The starting design is a nanobody set against the ethanolamine utilization protein EutQ from Alphaproteobacteria. Every structure here is a model, and every effect on binding is predicted from those models rather than measured.

Target: MSGMKFFCKGEGTWQAWRGLKGTRIRRLVGTRESETIGAGVLTMEKQTIVSSNDFDEVIVVLDGQYRSRSEGVEYEANPGDVFWVPAGTEFELETETTATIFYARYPMDPKIGGEDEA

Starting nanobody: QVQLVESGGGLVQPGGSLRLSCAASGFEIINYRMYWVRQAPGKGPEWLSHMAAGGGYTKYTDSVKGRFTISRDNAKNTLYLQMNSLKPDDTAVYYCVAYRVLRTKEYYWGQGTQVTVSS

Co-folded model of the target and the binder:
Amino acid sequence: MSGMKFFCKGEGTWQAWRGLKGTRIRRLVGTRESETIGAGVLTMEKQTIVSSNDFDEVIVVLDGQYRSRSEGVEYEANPGDVFWVPAGTEFELETETTATIFYARYPMDPKIGGEDEA
Amino acid sequence: QVQLVESGGGLVQPGGSLRLSCAASGFEIINYRMYWVRQAPGKGPEWLSHMAAGGGYTKYTDSVKGRFTISRDNAKNTLYLQMNSLKPDDTAVYYCVAYRVLRTKEYYWGQGTQVTVSS
């Protein structure tokens, strides 16, 4: 069955996310795999990120805990919790430990996603 | 203390290029919406371009789209504006502006750098 790809948790290449030392990303589904969605994992260590993207995004907490903030509302998120983040939404994720998310985004278009386009 | 210091302005001929820099201190620019704004003599401020917090996208006003490129180097905490195909109408003081979304919601301005496009 061509087309299905398996991404083993313990394998793969992690990169600094947008040049930050405390945040690493492993891109799983990109333009080589998909014409529609993208997906990956992102790990933060004692870090705060503030972001707004020109794509829609679903974020699942895989490990650790996050405090998040968007549109005046603050959330505490644990493994299994999910964020829906529409394009243009400004949001913050903060962790005092090491924490990991899975994300899926739409669209996976090289012209969208700013510094993460490479 | 939040500081933004612009540099790279100067005199250039029409059709020329300049690269402006904005060195930030007291905060990490990746967590801020970062703008370039210019003000020509006798005119109000024109908000040219911005980079979203986190760097996820950029926006440009029509007058500079295709000629100017906003970028940054997070390791150096520095924002850039590459200006190509410069016109006399681009003559202005150029400001770097930072906006912390979700928190203080305040704008922080640099001192500006002069760009003059003239024969």

Numbering is sequential along each chain, not by an antibody scheme. The nanobody's CDR1 lies against target W17, R18, L20 and V50. CDR2 runs alongside target V50 to D54, with backbone hydrogen bonds that also reach target R18, G114 and E115. CDR3 covers target R69 and E90 to E92. Each trial mutates the parent, meaning the best nanobody so far.

Q: In CDR2, G55 makes a backbone hydrogen bond with target E115. Would you expect G55Y to destabilise the complex?

A: Yes, the complex is likely destabilised, and severely. The variant cannot be placed reliably on the target. A bulky ring may crowd the close approach of the two backbones, or the loop may need glycine's flexibility.

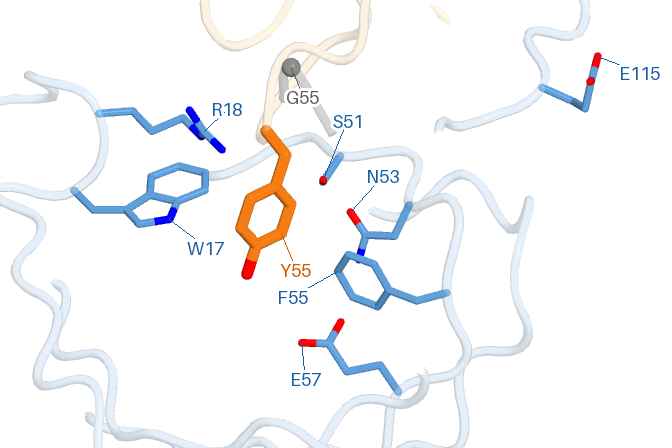
G55Y near target W17, R18 and E115, with the old side chain gray, the new one orange and target residues blue. In every panel, a dashed line is a polar contact in that particular model; only those that persist from model to model count as bonds in the text.

Q: Y57 in CDR2 rests against target S52, N53 and D54. True or false: Y57N would outperform the parent in predicted binding.

A: False, it would underperform by a wide margin. Its position on the target becomes uncertain. Asparagine can hydrogen bond, but probably cannot replace the broad surface that tyrosine lays over this loop.

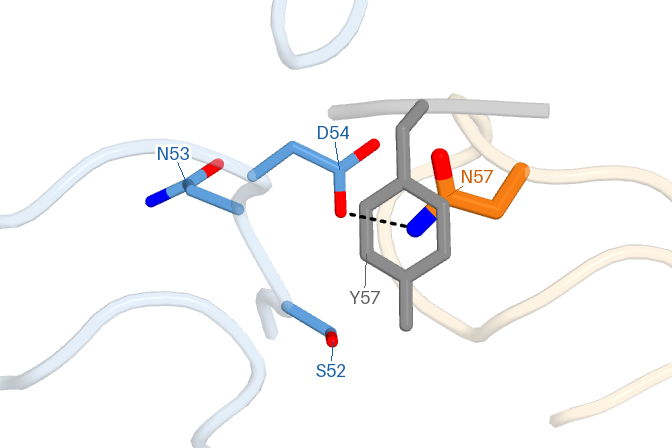
Y57N beside target S52, N53 and D54.

Q: The backbone of G54 in CDR2 hydrogen bonds to target R18 and to the backbone of target V50. Does G54Y weaken or strengthen the modelled association?

A: It weakens it greatly, leaving no dependable binding geometry. With the main chain so near the target, there is probably no room for a ring.

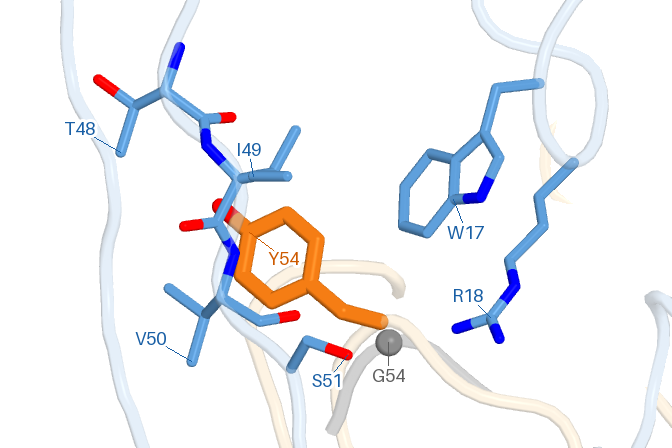
G54Y laid onto the parent's pose, near target W17, R18 and V50.

Q: I30 in CDR1 touches target W17, R18 and L20. Is the predicted effect of I30F on affinity positive, negative or null?

A: Positive. F30 keeps those neighbours and reaches target I49, which the binder's N31 now touches too. The larger aromatic side chain seems to fill this mostly hydrophobic patch better. I30F is carried forward.

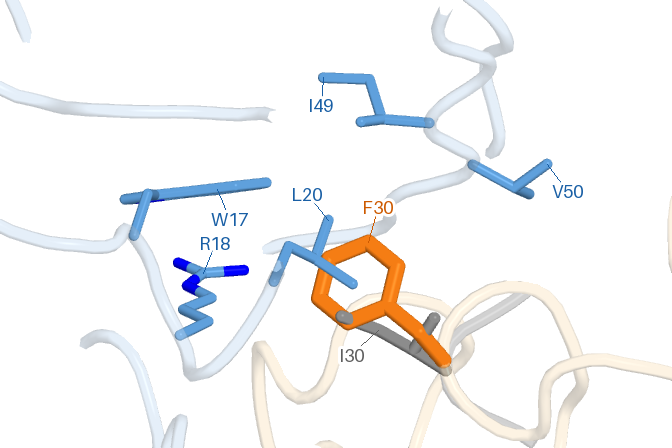
I30F among target W17, R18, L20 and I49.

Q: The parent now carries F30, and its Y57 still covers target S52, N53 and D54. Should Y57N in this background be tagged better, worse or tie for predicted binding?

A: Worse. The binding arrangement is again unresolved, suggesting that the gain in CDR1 does not make the tyrosine dispensable.

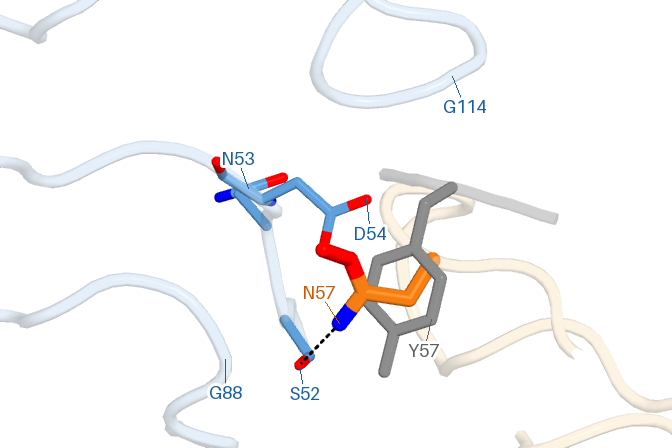
Y57N in the F30 background, near target S52, N53 and D54.

Q: V101 in CDR3 leans on target E90. Which direction does predicted affinity move with V101K?

A: Downward. K101 only grazes E90 and forms no salt bridge, although the binder's L102 picks up target S70. Opposite charges need a suitable geometry to pair, and the flexible lysine appears to give up valine's compact contact for little return.

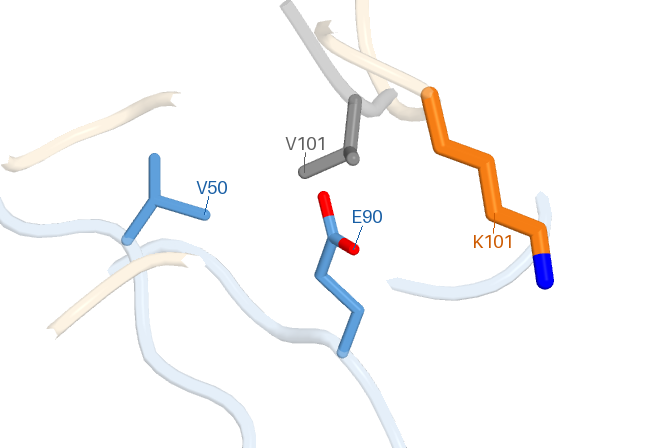
V101K near target V50 and E90.

Q: Would you expect G54A, which adds just a methyl group where CDR2 hydrogen bonds to target R18 and V50, to destabilise the complex?

A: Yes, the prediction is a large loss of stability, with no well-defined placement. Since alanine fares like tyrosine, the site may lack room for any side chain, or require a backbone shape that favors glycine.

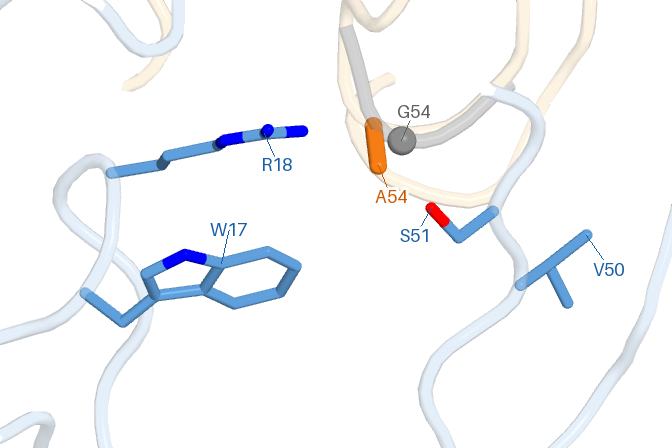
G54A near target W17, R18, V50 and S51.

Q: In this parent, L102 in CDR3 contacts target E90 and F91. True or false: L102V would beat the parent in predicted binding.

A: False, the two would roughly tie. V102 keeps both contacts and also touches target R69. A smaller hydrophobic side chain apparently serves about as well, and the parent keeps leucine.

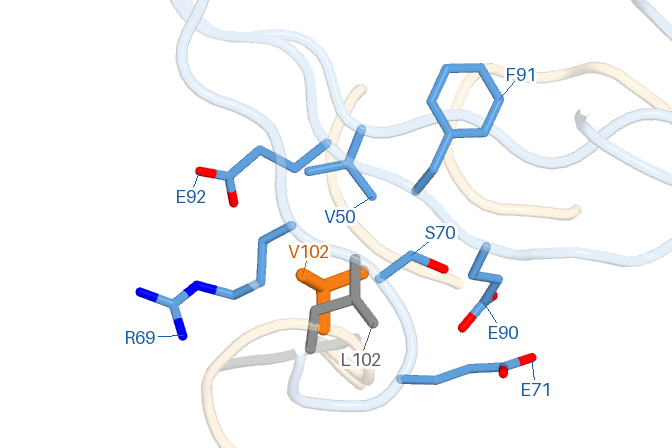
L102V near target R69, E90 and F91.

Q: Y57 lies over target S52 to D54, and L102 against target E90 and F91. Does combining Y57N with L102F weaken or strengthen the modelled association?

A: It weakens it, and the fit is too uncertain to assign contacts. Y57N is unfavorable by itself and could account for the loss, so this says little about L102F.

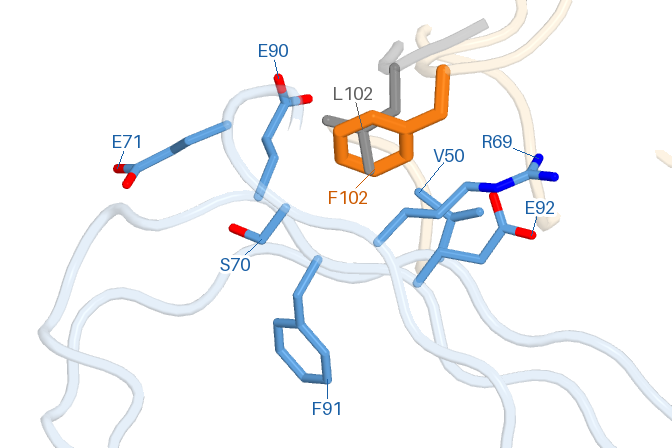
The L102F mutation of this pair, near target R69, E90, F91 and E92.

Q: F30 sits among target W17, R18, L20 and I49. A53 in CDR2 touches target V50 and shares a backbone hydrogen bond with target S52. Is the predicted effect of F30M plus A53Y positive, negative or null?

A: Strongly negative, with no trustworthy model of the complex. Methionine may fill the hydrophobic patch less well, or tyrosine may crowd the neighbouring strand. The trial cannot separate the two.

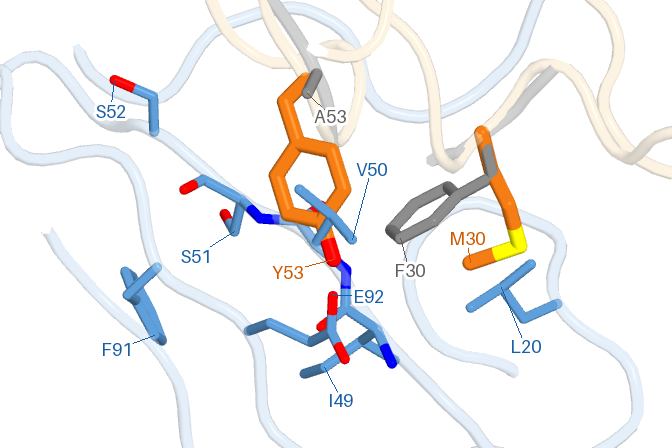
F30M and A53Y laid onto the parent's pose, near target L20, I49, V50 and S52.

Q: R103 in CDR3 forms salt bridges with target E92 and E94, while lying against the like-charged target R69. Is R103W predicted to be better, worse or a tie?

A: Worse. W103 still touches R69, but the salt bridges vanish, as does a hydrogen bond from the binder's N31 to the backbone of target T48. Pairing with the glutamates probably outweighs any repulsion from R69.

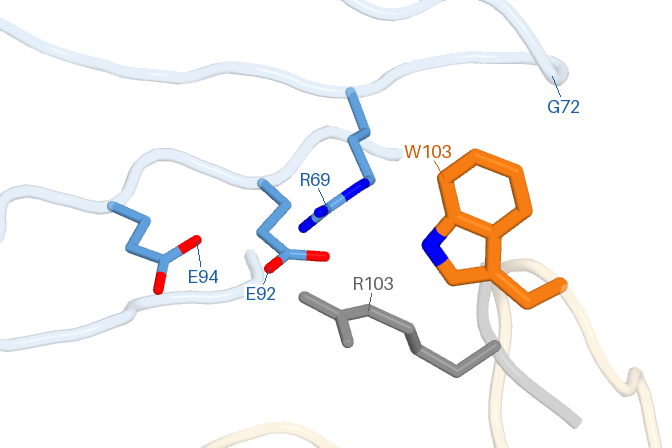
R103W near target R69, E92 and E94.

Q: G54 hydrogen bonds to the positively charged target R18, as well as to target V50. Which way does predicted affinity move with G54D?

A: Sharply downward, and the variant finds no convincing position. Any attraction to R18 seems unable to offset the loss of glycine. Large, small and acidic replacements all point to a constraint of space or backbone shape.

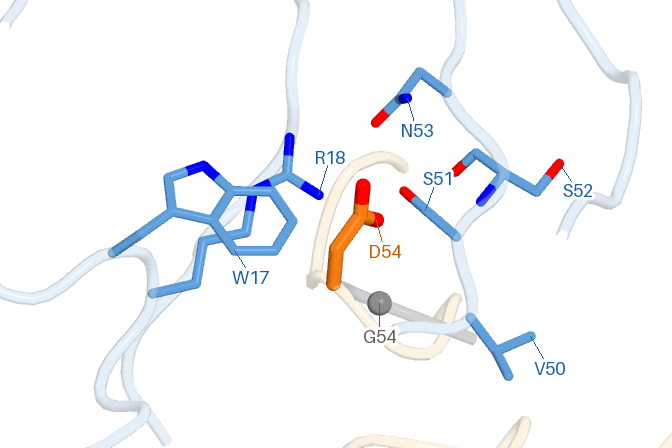
G54D laid onto the parent's pose, near target R18, V50 and S51.

Q: A53 touches target V50 and bonds backbone to backbone with target S52. Would you expect A53P to destabilise the complex?

A: No, the complex is likely stabilised. P53 keeps the hydrogen bond and the V50 contact, and its ring also meets target S51, S52 and E90. Proline plausibly fills a small space while stiffening the loop in a suitable shape. A53P joins I30F in the parent.

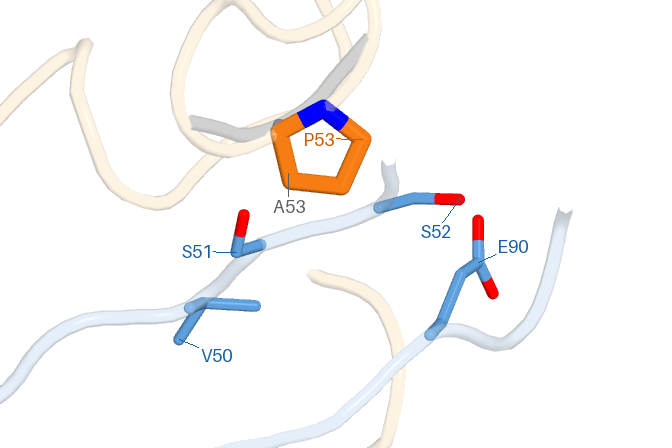
A53P beside target V50, S51, S52 and E90.

Q: F30 contacts target W17, R18, L20 and I49, while P53 contacts target V50 to S52 and E90. True or false: F30R with P53G would outperform the parent in predicted binding.

A: False, it would fall far behind, with its placement in doubt. Arginine brings positive charge to a hydrophobic patch beside target R18, and glycine removes proline's bulk and rigidity. Either or both could be responsible.

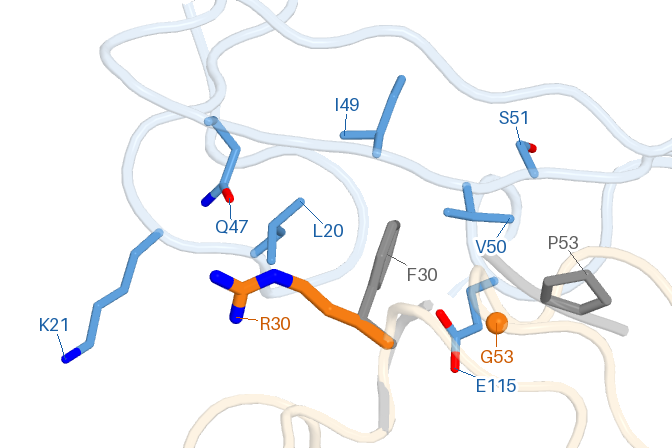
F30R and P53G laid onto the parent's pose, near target L20, I49, V50 and S51.

Q: E28 in CDR1 only brushes target L20, and L102 now contacts target R69, E90, F91 and E92. Does E28T together with L102F weaken or strengthen the modelled association?

A: It strengthens it. T28 remains at the fringe near L20, while F102 keeps leucine's neighbours and adds target S70. Broader coverage by the ring is a plausible reason, but neither mutation is tested alone, so the gain belongs to the pair. Both are carried forward.

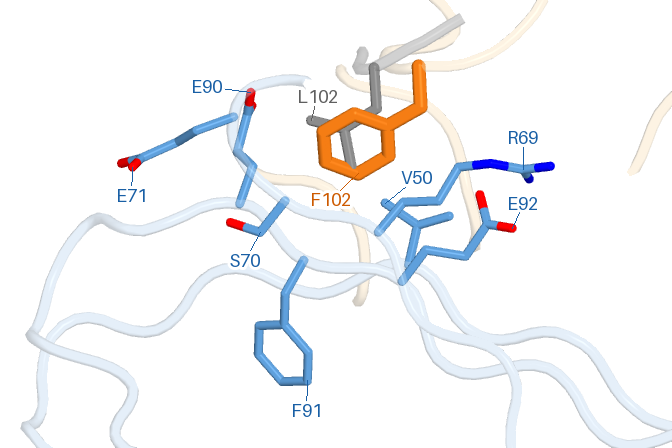
The L102F mutation of this pair, among target R69, S70, E90, F91 and E92.

Q: F102 spreads across target R69, S70 and E90 to E92. Is the predicted effect of F102K positive, negative or null?

A: Very negative, and no reliable arrangement emerges. Despite the nearby glutamates, this site seems to prefer a nonpolar surface, which valine, leucine and phenylalanine all supply. Lysine may also be repelled by target R69. F102 stays.

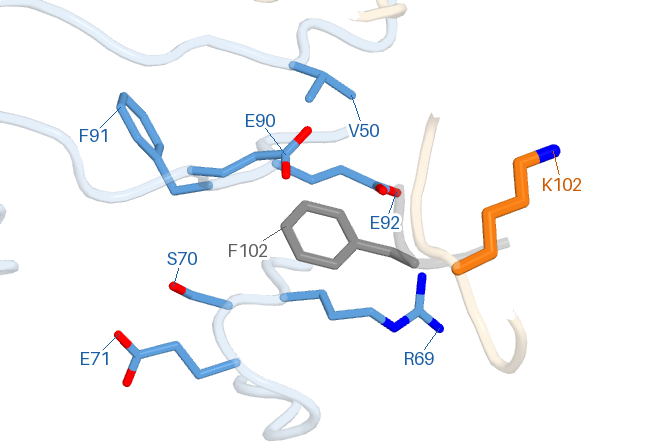
F102K near target R69, E90, F91 and E92.

The best design overall carries E28T, I30F, A53P and L102F. Its predicted binding is far better than that of the starting nanobody, though the modelled interface is only moderately certain.

Final nanobody: QVQLVESGGGLVQPGGSLRLSCAASGFTIFNYRMYWVRQAPGKGPEWLSHMAPGGGYTKYTDSVKGRFTISRDNAKNTLYLQMNSLKPDDTAVYYCVAYRVFRTKEYYWGQGTQVTVSS

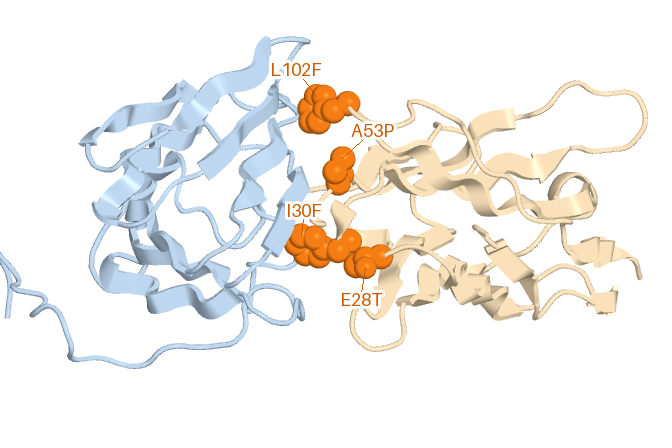
The whole final complex, with the target pale blue, the binder pale orange and the side chains that differ from the start as orange spheres.

For this target, the predictions favor a close-fitting CDR2 flanked by hydrophobic contacts. In CDR2, that means proline at 53 against target V50 to S52, glycine at 54 and 55 where backbone hydrogen bonds hold the loop, and tyrosine at 57 over target S52 to D54. In CDR1, they favor phenylalanine at 30 against target W17, L20 and I49. In CDR3, they favor valine at 101, a hydrophobic residue at 102, and arginine at 103 to pair with target E92 and E94. The best design has F102 together with T28. It also retains salt bridges from binder R33, R72 and R100 to target E90, E115 and E92 respectively, though no trial tests them.

The predictions argue against adding a side chain at 54 or bulk at 55, shrinking Y57 to asparagine, trading away the charge of R103, or putting lysine at 101 or 102 simply because target glutamates lie nearby.